# Mutating a minibinder against a nucleotidyl transferase domain protein

The target was a polymerase nucleotidyl transferase domain-containing protein from Bacillota.

Target sequence: MEEVLNTVVDRIVKTVNPDKIILFGSRSRGQEGPYSDYDLLVLKRGINNRRALAHQIYRILADIPAAVDILVETPEKIEKHRYSRGFVYAEASKGRIIYER

Starting binder sequence: MTRIYRLLVRTKSGEPLESDDLDQLIVFVESQSNGRGRPTLISRDGSILLFSVPKQSIEEERQILEEQARKFLKIVFGDANKNFVIDVELIQ

Predicted complex (target, then binder):
Amino acid sequence: MEEVLNTVVDRIVKTVNPDKIILFGSRSRGQEGPYSDYDLLVLKRGINNRRALAHQIYRILADIPAAVDILVETPEKIEKHRYSRGFVYAEASKGRIIYER
Amino acid sequence: MTRIYRLLVRTKSGEPLESDDLDQLIVFVESQSNGRGRPTLISRDGSILLFSVPKQSIEEERQILEEQARKFLKIVFGDANKNFVIDVELIQ
């Protein structure tokens, strides 16, 4: 739909081969202004080094003229804690799925 | 000619972030691209993080670290982010 978001998603998918990408924050709720960030939760099975994967994603997005915030996690951790008390990523996990394998 | 800051994020009761969340915080802080300069992790000792920040004003450099840490906490914890204290101290 949005050209910038489509470009971002295509690059992440091609480079990282994630299982799912979730858009959260103000843009997922249609409350964005013209300068709102793109907040993305990238889910991928078998992550050995989340920091390295996140840095790779930021590198392939370096020339995008928009603020993109990336969180990286496994689907297992999200599903295991989805309804638990103290669930981290609760806000992000409730976003809009914009890519699924 | 960069300044070095200590970043510490803990709950009001003194509990630090879990290791996995701390890893993501580091990436989040290093990856902001808003044109104000990009912090780089120099060292980590448990939950104590030292970041190099490209020289601007001290207030701008502190804001970079504090704002990114708070944004991360809001994303991960939602309203519970208010239970966290962000402590940024100029070291060098």
């Amino acid at each position: 739909m949005e050209e910038v978001l489509n470009t971002v998603v295509d690059r992440i998918v091609k480079t990282v081969n994630p299982d799912k990408i979730i858009l959260f924050g103000s843009r997922s709720r249609g409350q964005e202004g013209p300068y709102s960030d793109y907040d993305l939760l990238v889910l991928k099975r078998g992550i050995n080094n989340r920091r390295a994967l996140a840095h790779q994603i930021y590198r392939i997005l370096a020339d995008i003229p928009a603020a993109v915030d990336i969180l990286v996690e496994t689907p297992e951790k999200i599903e295991k804690h989805r309804y638990s008390r103290g669930f981290v990523y609760a806000e992000a996990s409730k976003g809009r799925i914009i890519y699924e394998r | 000619m960069t300044r070095i800051y200590r970043l510490l994020v803990r709950t009001k009761s003194g509990e630090p972030l879990e290791s996995d969340d701390l890893d993501q915080l580091i990436v989040f802080v290093e990856s902001q691209s808003n044109g104000r300069g990009r912090p780089t992790l120099i060292s980590r000792d448990g939950s104590i993080l030292l970041f190099s920040v490209p020289k601007q004003s001290i207030e701008e450099e502190r804001q970079i670290l504090e704002e990114q840490a708070r944004k991360f906490l809001k994303i991960v914890f939602g309203d519970a982010n208010k239970n966290f204290v962000i402590d940024v101290e100029l070291i060098q």

All structures and effects described here come from a model's predictions of the interface, not from measurements.

## Step 1: L49V

L49V, in the binder's third strand, left predicted binding about the same, so the starting design remained the baseline. Neither leucine nor the smaller valine kept in contact with the target, which probably explains the indifference. Elsewhere, binder Val76 lost touch with target Val88 at no evident cost.

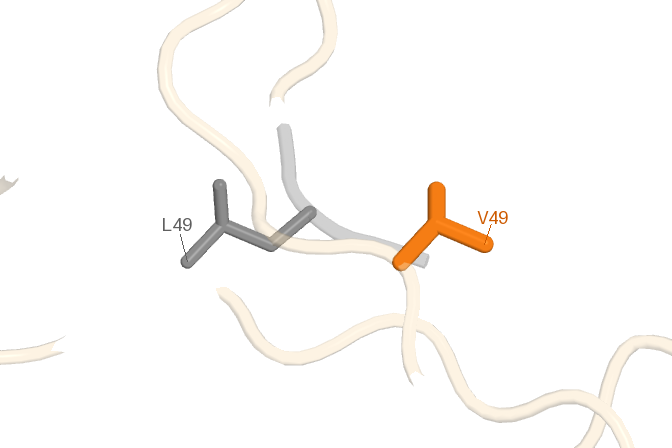
L49V, with the old side chain in gray overlaid on the new in orange; target residues, blue in the close-ups, are too distant to appear here. Each close-up shows one of several predicted models, with close polar atoms joined by dashes; only those that persist from model to model count as bonds in the text.

## Step 2: V76M

V76M, in the second helix, brought a predicted gain and entered the baseline. Valine had rested against target Val88. Methionine kept that contact, and its backbone hydrogen-bonded to the backbone of target Phe87 and Val88. The longer, unbranched side chain may have let the helix settle more comfortably against this target loop. In addition, binder Glu18 and Asp21 formed salt bridges with target Arg85, and binder Glu30 met target His55.

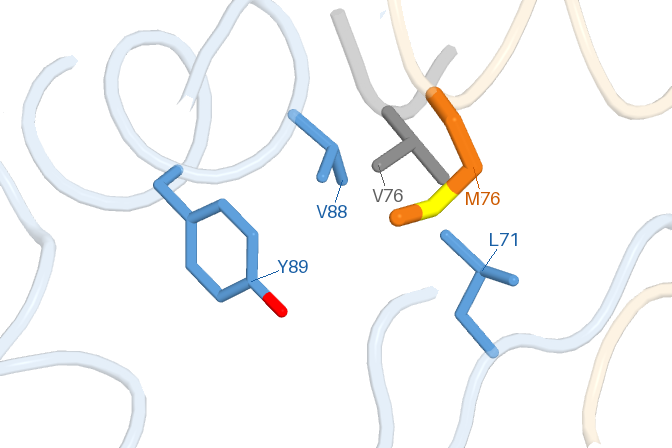
V76M beside target Leu71, Val88 and Tyr89.

## Step 3: D23E

With D23E, in the first helix, the modelled interaction got weaker, and the mutation was dropped. Both acids only grazed target Arg50, so the extra methylene earned no salt bridge. The cost may have arisen elsewhere: binder Gln24 lost its hydrogen bond to target Glu73, binder Ile75 left target Asp69, and binder Met76 lost its backbone bond to target Val88.

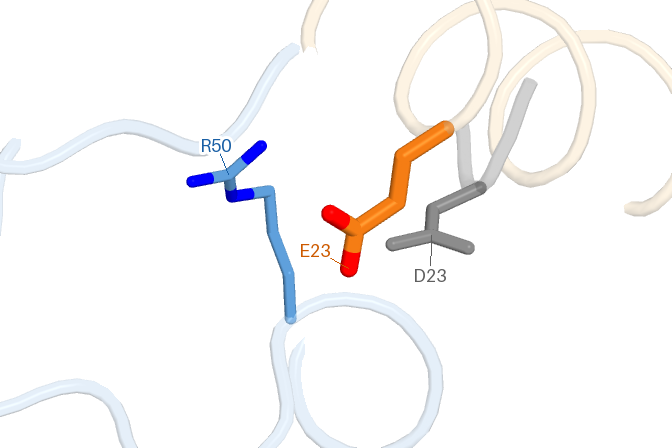
D23E near target Arg50.

## Step 4: E18K+Q24E+V27I

E18K+Q24E+V27I produced a large predicted loss and was discarded. The model could not place this binder reliably, leaving only the old contacts as clues. The binder's loop residue Glu18 had paired with target Arg85, which lysine would tend to repel. In the first helix, Gln24 had hydrogen-bonded to target Glu73 and the backbone of Val72, so glutamate would put acid beside acid. Binder Val27 had lain against target Arg51, Ala54, His55 and Tyr58. The charge changes are plausible causes, but neither was tested alone.

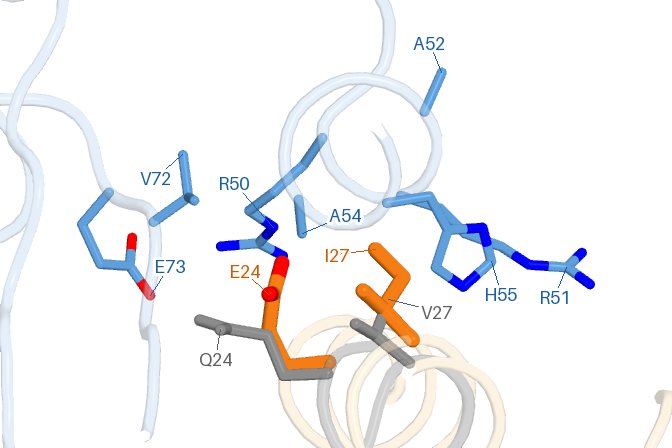
Q24E and V27I laid onto the earlier pose, near target Arg50, Arg51, Ala54, His55, Val72 and Glu73.

## Step 5: D23E+V27I+Q32I

D23E+V27I+Q32I made the design more likely to bind, by the model, and became the baseline. The binder shifted, and its Glu23 now formed a salt bridge with target Arg50. Binder Ile27 nestled against target Arg50, Arg51 and Ala54; arginine's hydrocarbon stem can suit a nonpolar neighbour. In the following loop, Ile32 gave up glutamine's hydrogen bonds to target Tyr58 and Asp69 and found no lasting partner. Other contacts also lapsed, including the bridge from binder Asp21 to target Arg85.

D23E had been unfavorable alone, so its effect may depend on its neighbours and the pose. No single mutation can take the credit.

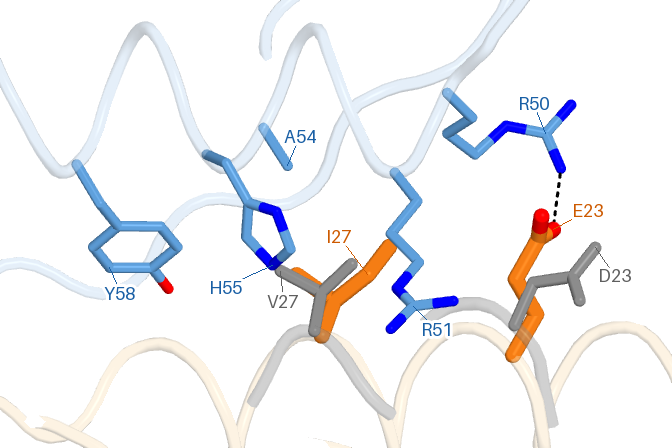
V27I and D23E with target Arg50, Arg51, Ala54, His55 and Tyr58.

## Step 6: K71T

K71T, in the second helix, was expected to hurt binding and was not kept. Binder Lys71 had formed salt bridges with target Asp37 and Asp69. Threonine, short and uncharged, made no stable contact, suggesting that this acidic patch needs a positive charge on a long side chain.

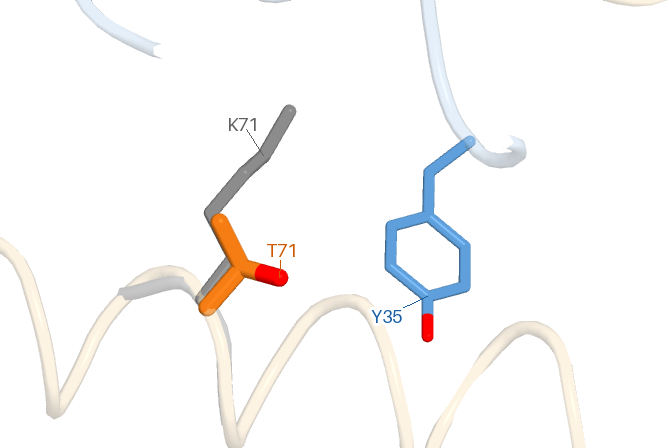
K71T, with the old binder overlaid on the new pose, near target Tyr35.

## Step 7: L41Q

L41Q, in the second strand, made no clear difference to predicted binding, and the baseline stood. Leucine had only brushed target Arg51, and glutamine held no contact. Binder Thr40 gained a hydrogen bond to that arginine, while binder Met76 lost its backbone bond to target Val88. These changes may have offset each other, or simply mattered little.

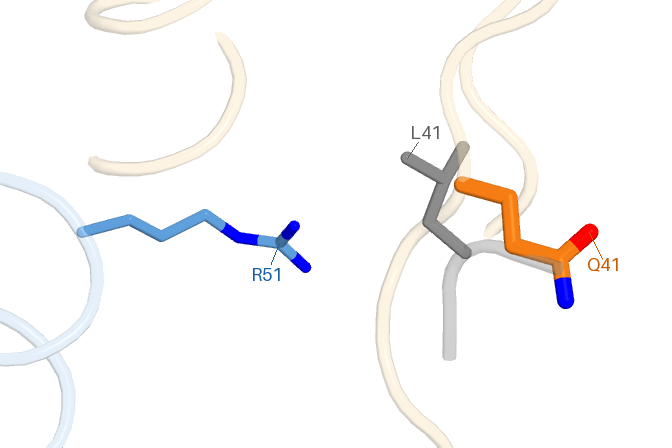
L41Q beside target Arg51.

## Step 8: K71A

A predicted loss followed K71A, so the baseline kept its lysine. Alanine's methyl group engaged nothing on the target, and the salt bridges to target Asp37 and Asp69 vanished again. That polar threonine and nonpolar alanine both fell short points to the missing lysine as the likely cause.

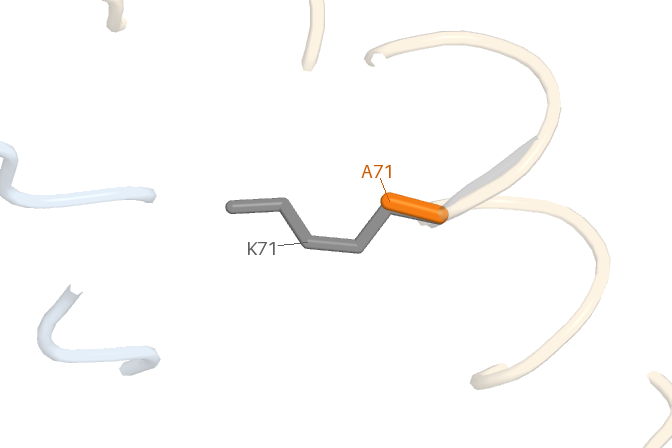
K71A, with the old binder overlaid on the new pose and no target residue near enough to draw.

## Step 9: E30D+S31F+K71H

E30D+S31F+K71H left the design far less likely to bind, by the model, and was rejected. No dependable arrangement of the complex emerged. In the baseline, first-helix Glu30 had a salt bridge to target Arg51 and a hydrogen bond to His55, which the shorter aspartate might not reach. Binder Ser31, in a loop, had touched target Tyr58, where phenylalanine could be too bulky. Histidine, mostly neutral, would probably replace binder Lys71 poorly. The share of each mutation is unknown.

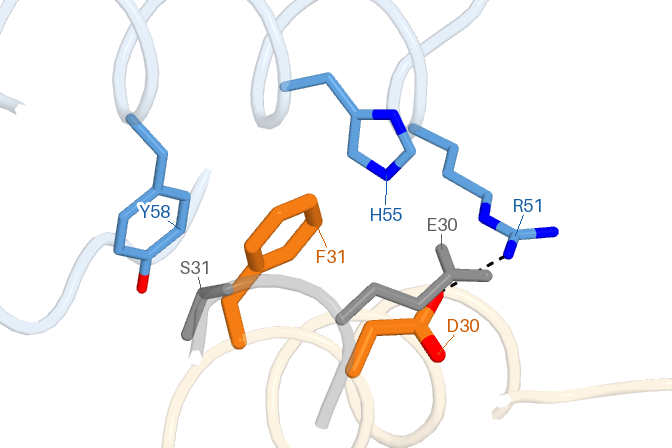
S31F and E30D with target Arg51, His55 and Tyr58.

## Step 10: F77V

The modelled interaction held roughly steady with F77V, in the second helix, and the mutation was not carried forward. Phenylalanine had made only glancing contact with target Phe87, and valine made none that persisted. The aromatic ring apparently contributed little in this pose.

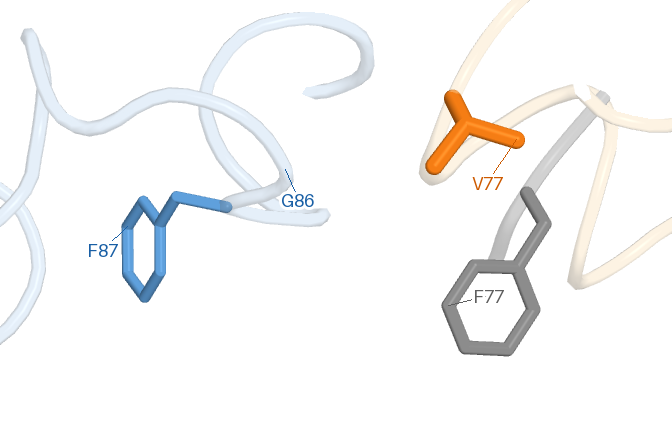
F77V near target Gly86 and Phe87.

## Step 11: D20A+F28I+E30R+L41F

D20A+F28I+E30R+L41F was expected to hurt binding badly and was set aside. Its placement was too uncertain to read new contacts. In the binder's first helix, the mutations removed the charge that paired Asp20 with target Lys77, took away the Phe28 ring that lay on target Asp69 and Leu71, and reversed the charge facing target Arg51. L41F added bulk near that same arginine. Spoiled charge pairing is a reasonable explanation, though altered packing could also have contributed.

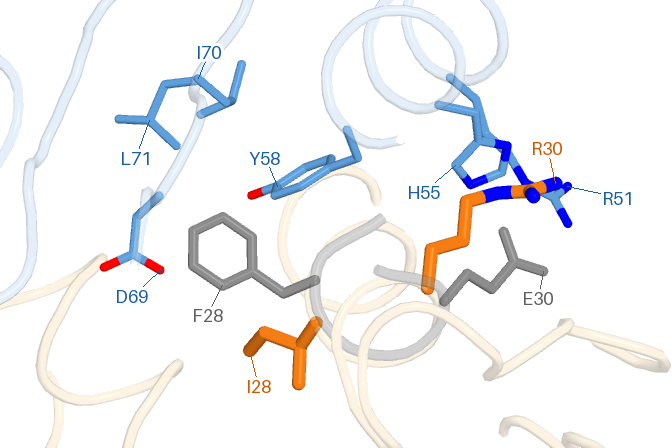
E30R and F28I laid onto the earlier pose, with target Arg51, His55, Tyr58, Asp69 and Leu71.

## Step 12: Q68K

Q68K, in the second helix, strengthened the modelled interaction and joined the baseline. Glutamine had no regular partner, whereas lysine formed a salt bridge with target Asp69. Position 68 lies about one helical turn from binder Lys71, so the mutation brought more positive charge to the same acidic patch. This fits steps 6 and 8, where removing such a charge had the opposite effect.

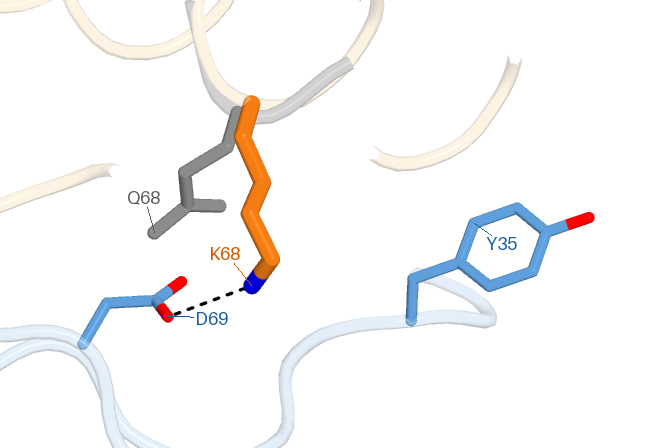
Q68K, with the old binder overlaid on the new pose, beside target Tyr35 and Asp69.

## Step 13: Q24I

Q24I, in the first helix, caused a large predicted loss, and glutamine stayed. Binder Gln24 had fitted against target Leu71 and Val72 while hydrogen-bonding to the Val72 backbone and to Tyr89. With isoleucine, the model found no convincing way to seat the binder. A branched hydrocarbon cannot replace an amide's hydrogen bonds, so Gln24 probably acted as a polar anchor. Step 4 agrees with this reading, but here the position was tested alone.

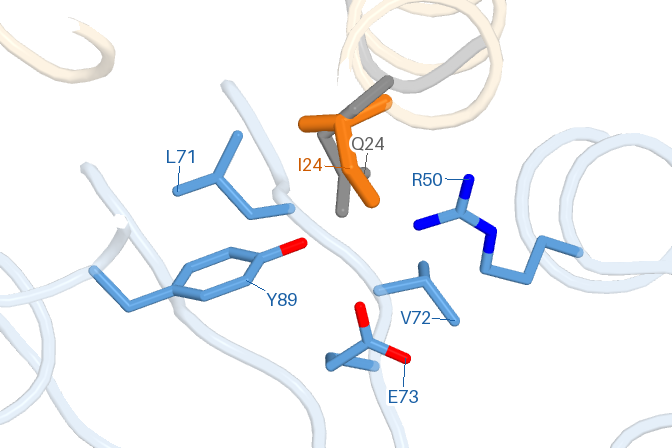
Q24I laid onto the earlier pose, among target Arg50, Leu71, Val72, Glu73 and Tyr89.

## Step 14: N34P

N34P, in the loop after the first helix, was expected neither to help nor to hurt appreciably, and the baseline was unchanged. Asparagine had touched target Ala62; in a shifted pose, proline lay along target Pro65, Ala66 and Ala67. Binder Ile32 reached target Tyr58 and Leu61, but binder Glu23 and Thr40 lost contacts with target Arg51, and binder Ile27 left target Ile70. The rearrangement seems to have been an even trade.

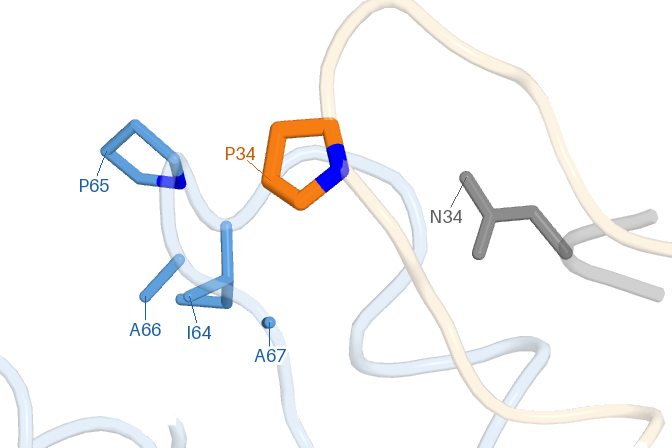
N34P, with the old binder overlaid on the new pose, by target Ile64, Pro65, Ala66 and Ala67.

## Step 15: G78Y

By the model, G78Y made binding less likely, and it was dropped. Glycine, in the loop after the second helix, had no target partner, while tyrosine leaned on target Gly86. The salt bridge from binder Lys71 to target Asp37 reappeared, and binder Thr40 lost a backbone hydrogen bond to target Arg51. These contacts do not readily explain the loss. Perhaps the loop needed glycine's unusual backbone freedom.

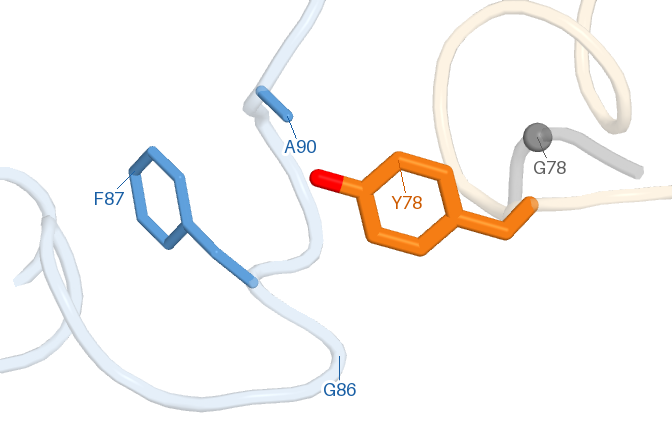
G78Y with target Gly86, Phe87 and Ala90.

## Step 16: S19D+D21L+E60A+R62K

S19D+D21L+E60A+R62K gave a predicted gain and became the baseline. None of the replaced residues had been in steady contact with the target. Of the new ones, only Leu21, in the first helix, made contact, offering a nonpolar surface to target Val88. Asp19 in that helix, and Ala60 and Lys62 in the second, stayed unengaged.

The binder also moved. Its Ile32 settled against target Tyr58 and Leu61 and made a backbone-to-backbone hydrogen bond with Val68, while some first-helix contacts with target Arg51 and Ile70 disappeared. The new hydrophobic packing may explain the gain, but no mutation was isolated.

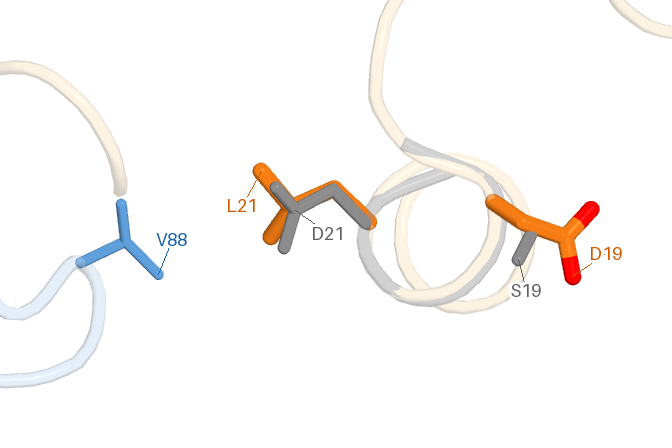
D21L and S19D with target Val88.

## Step 17: D20Q+E30M+I32Y+I75Y

The modelled interaction became much weaker with D20Q+E30M+I32Y+I75Y, which was not adopted. In the first helix, Gln20 had only a hydrogen bond to target Lys77 in place of salt bridges to Arg50 and Lys77. Binder Met30 still touched target His55 but lost the hydrogen bond to it and the bridge to Arg51. In the binder's loop, Tyr32 met target Ala66 instead of Tyr58, Leu61 and Val68. Binder Glu23 switched its bridge from target Arg50 to Arg51.

In the second helix, Tyr75 stayed against target Phe24 and added contact with Gly25 and a hydrogen bond to Asp39. The lost charge pairs and loop contacts probably outweighed those additions.

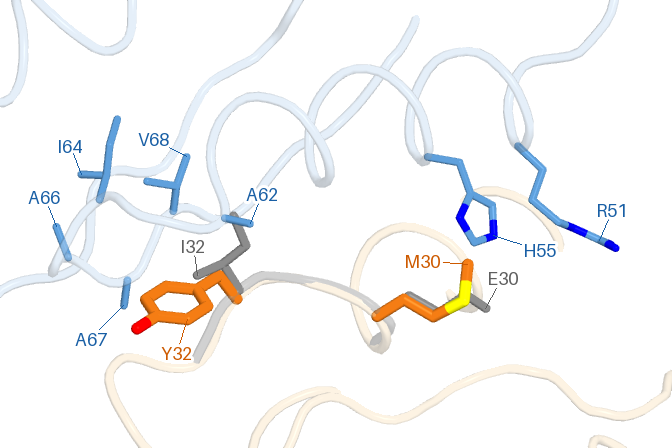
I32Y and E30M with target residues including Arg51, His55, Ala66 and Val68.

## What the predictions favor

The best design was the baseline from step 16, predicted to be far more likely to bind than the start. It carried S19D+D21L+D23E+V27I+Q32I+E60A+R62K+Q68K+V76M.

Final binder sequence: MTRIYRLLVRTKSGEPLEDDLLEQLIIFVESISNGRGRPTLISRDGSILLFSVPKQSIEAEKQILEEKARKFLKIMFGDANKNFVIDVELIQ

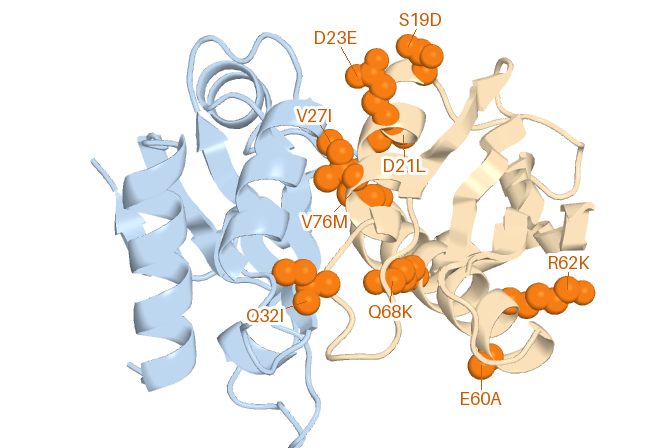
The final complex, with the target pale blue, the binder pale orange and the side chains that differ from the start as orange spheres.

The predictions favor a binder that matches the target's oppositely charged regions. Acids at binder positions 20, 23 and 30 meet target Arg50, Arg51 and Lys77. Lysine at 71 serves target Asp37, Asp39 and Asp69. Lysine at 68 is also favored, although its bridge was not among the final contacts. Binder Gln24 appears to anchor the interface through hydrogen bonds to target Val72 and Tyr89.

Around these, the model favors nonpolar packing: binder Leu21 and Met76 at target Val88, binder Ile27 at target Ala54, and binder Ile32 at target Tyr58 and Leu61. Of these, only Met76 was tested alone. The single substitutions at binder positions 34, 41, 49 and 77 mattered little.

The clearest things to avoid in the binder are a hydrophobic replacement for Gln24, a short neutral residue at 71 and a bulky one at 78. Combinations that neutralized or reversed the first helix's interface acids also fared poorly in the predictions, even when they added contacts elsewhere.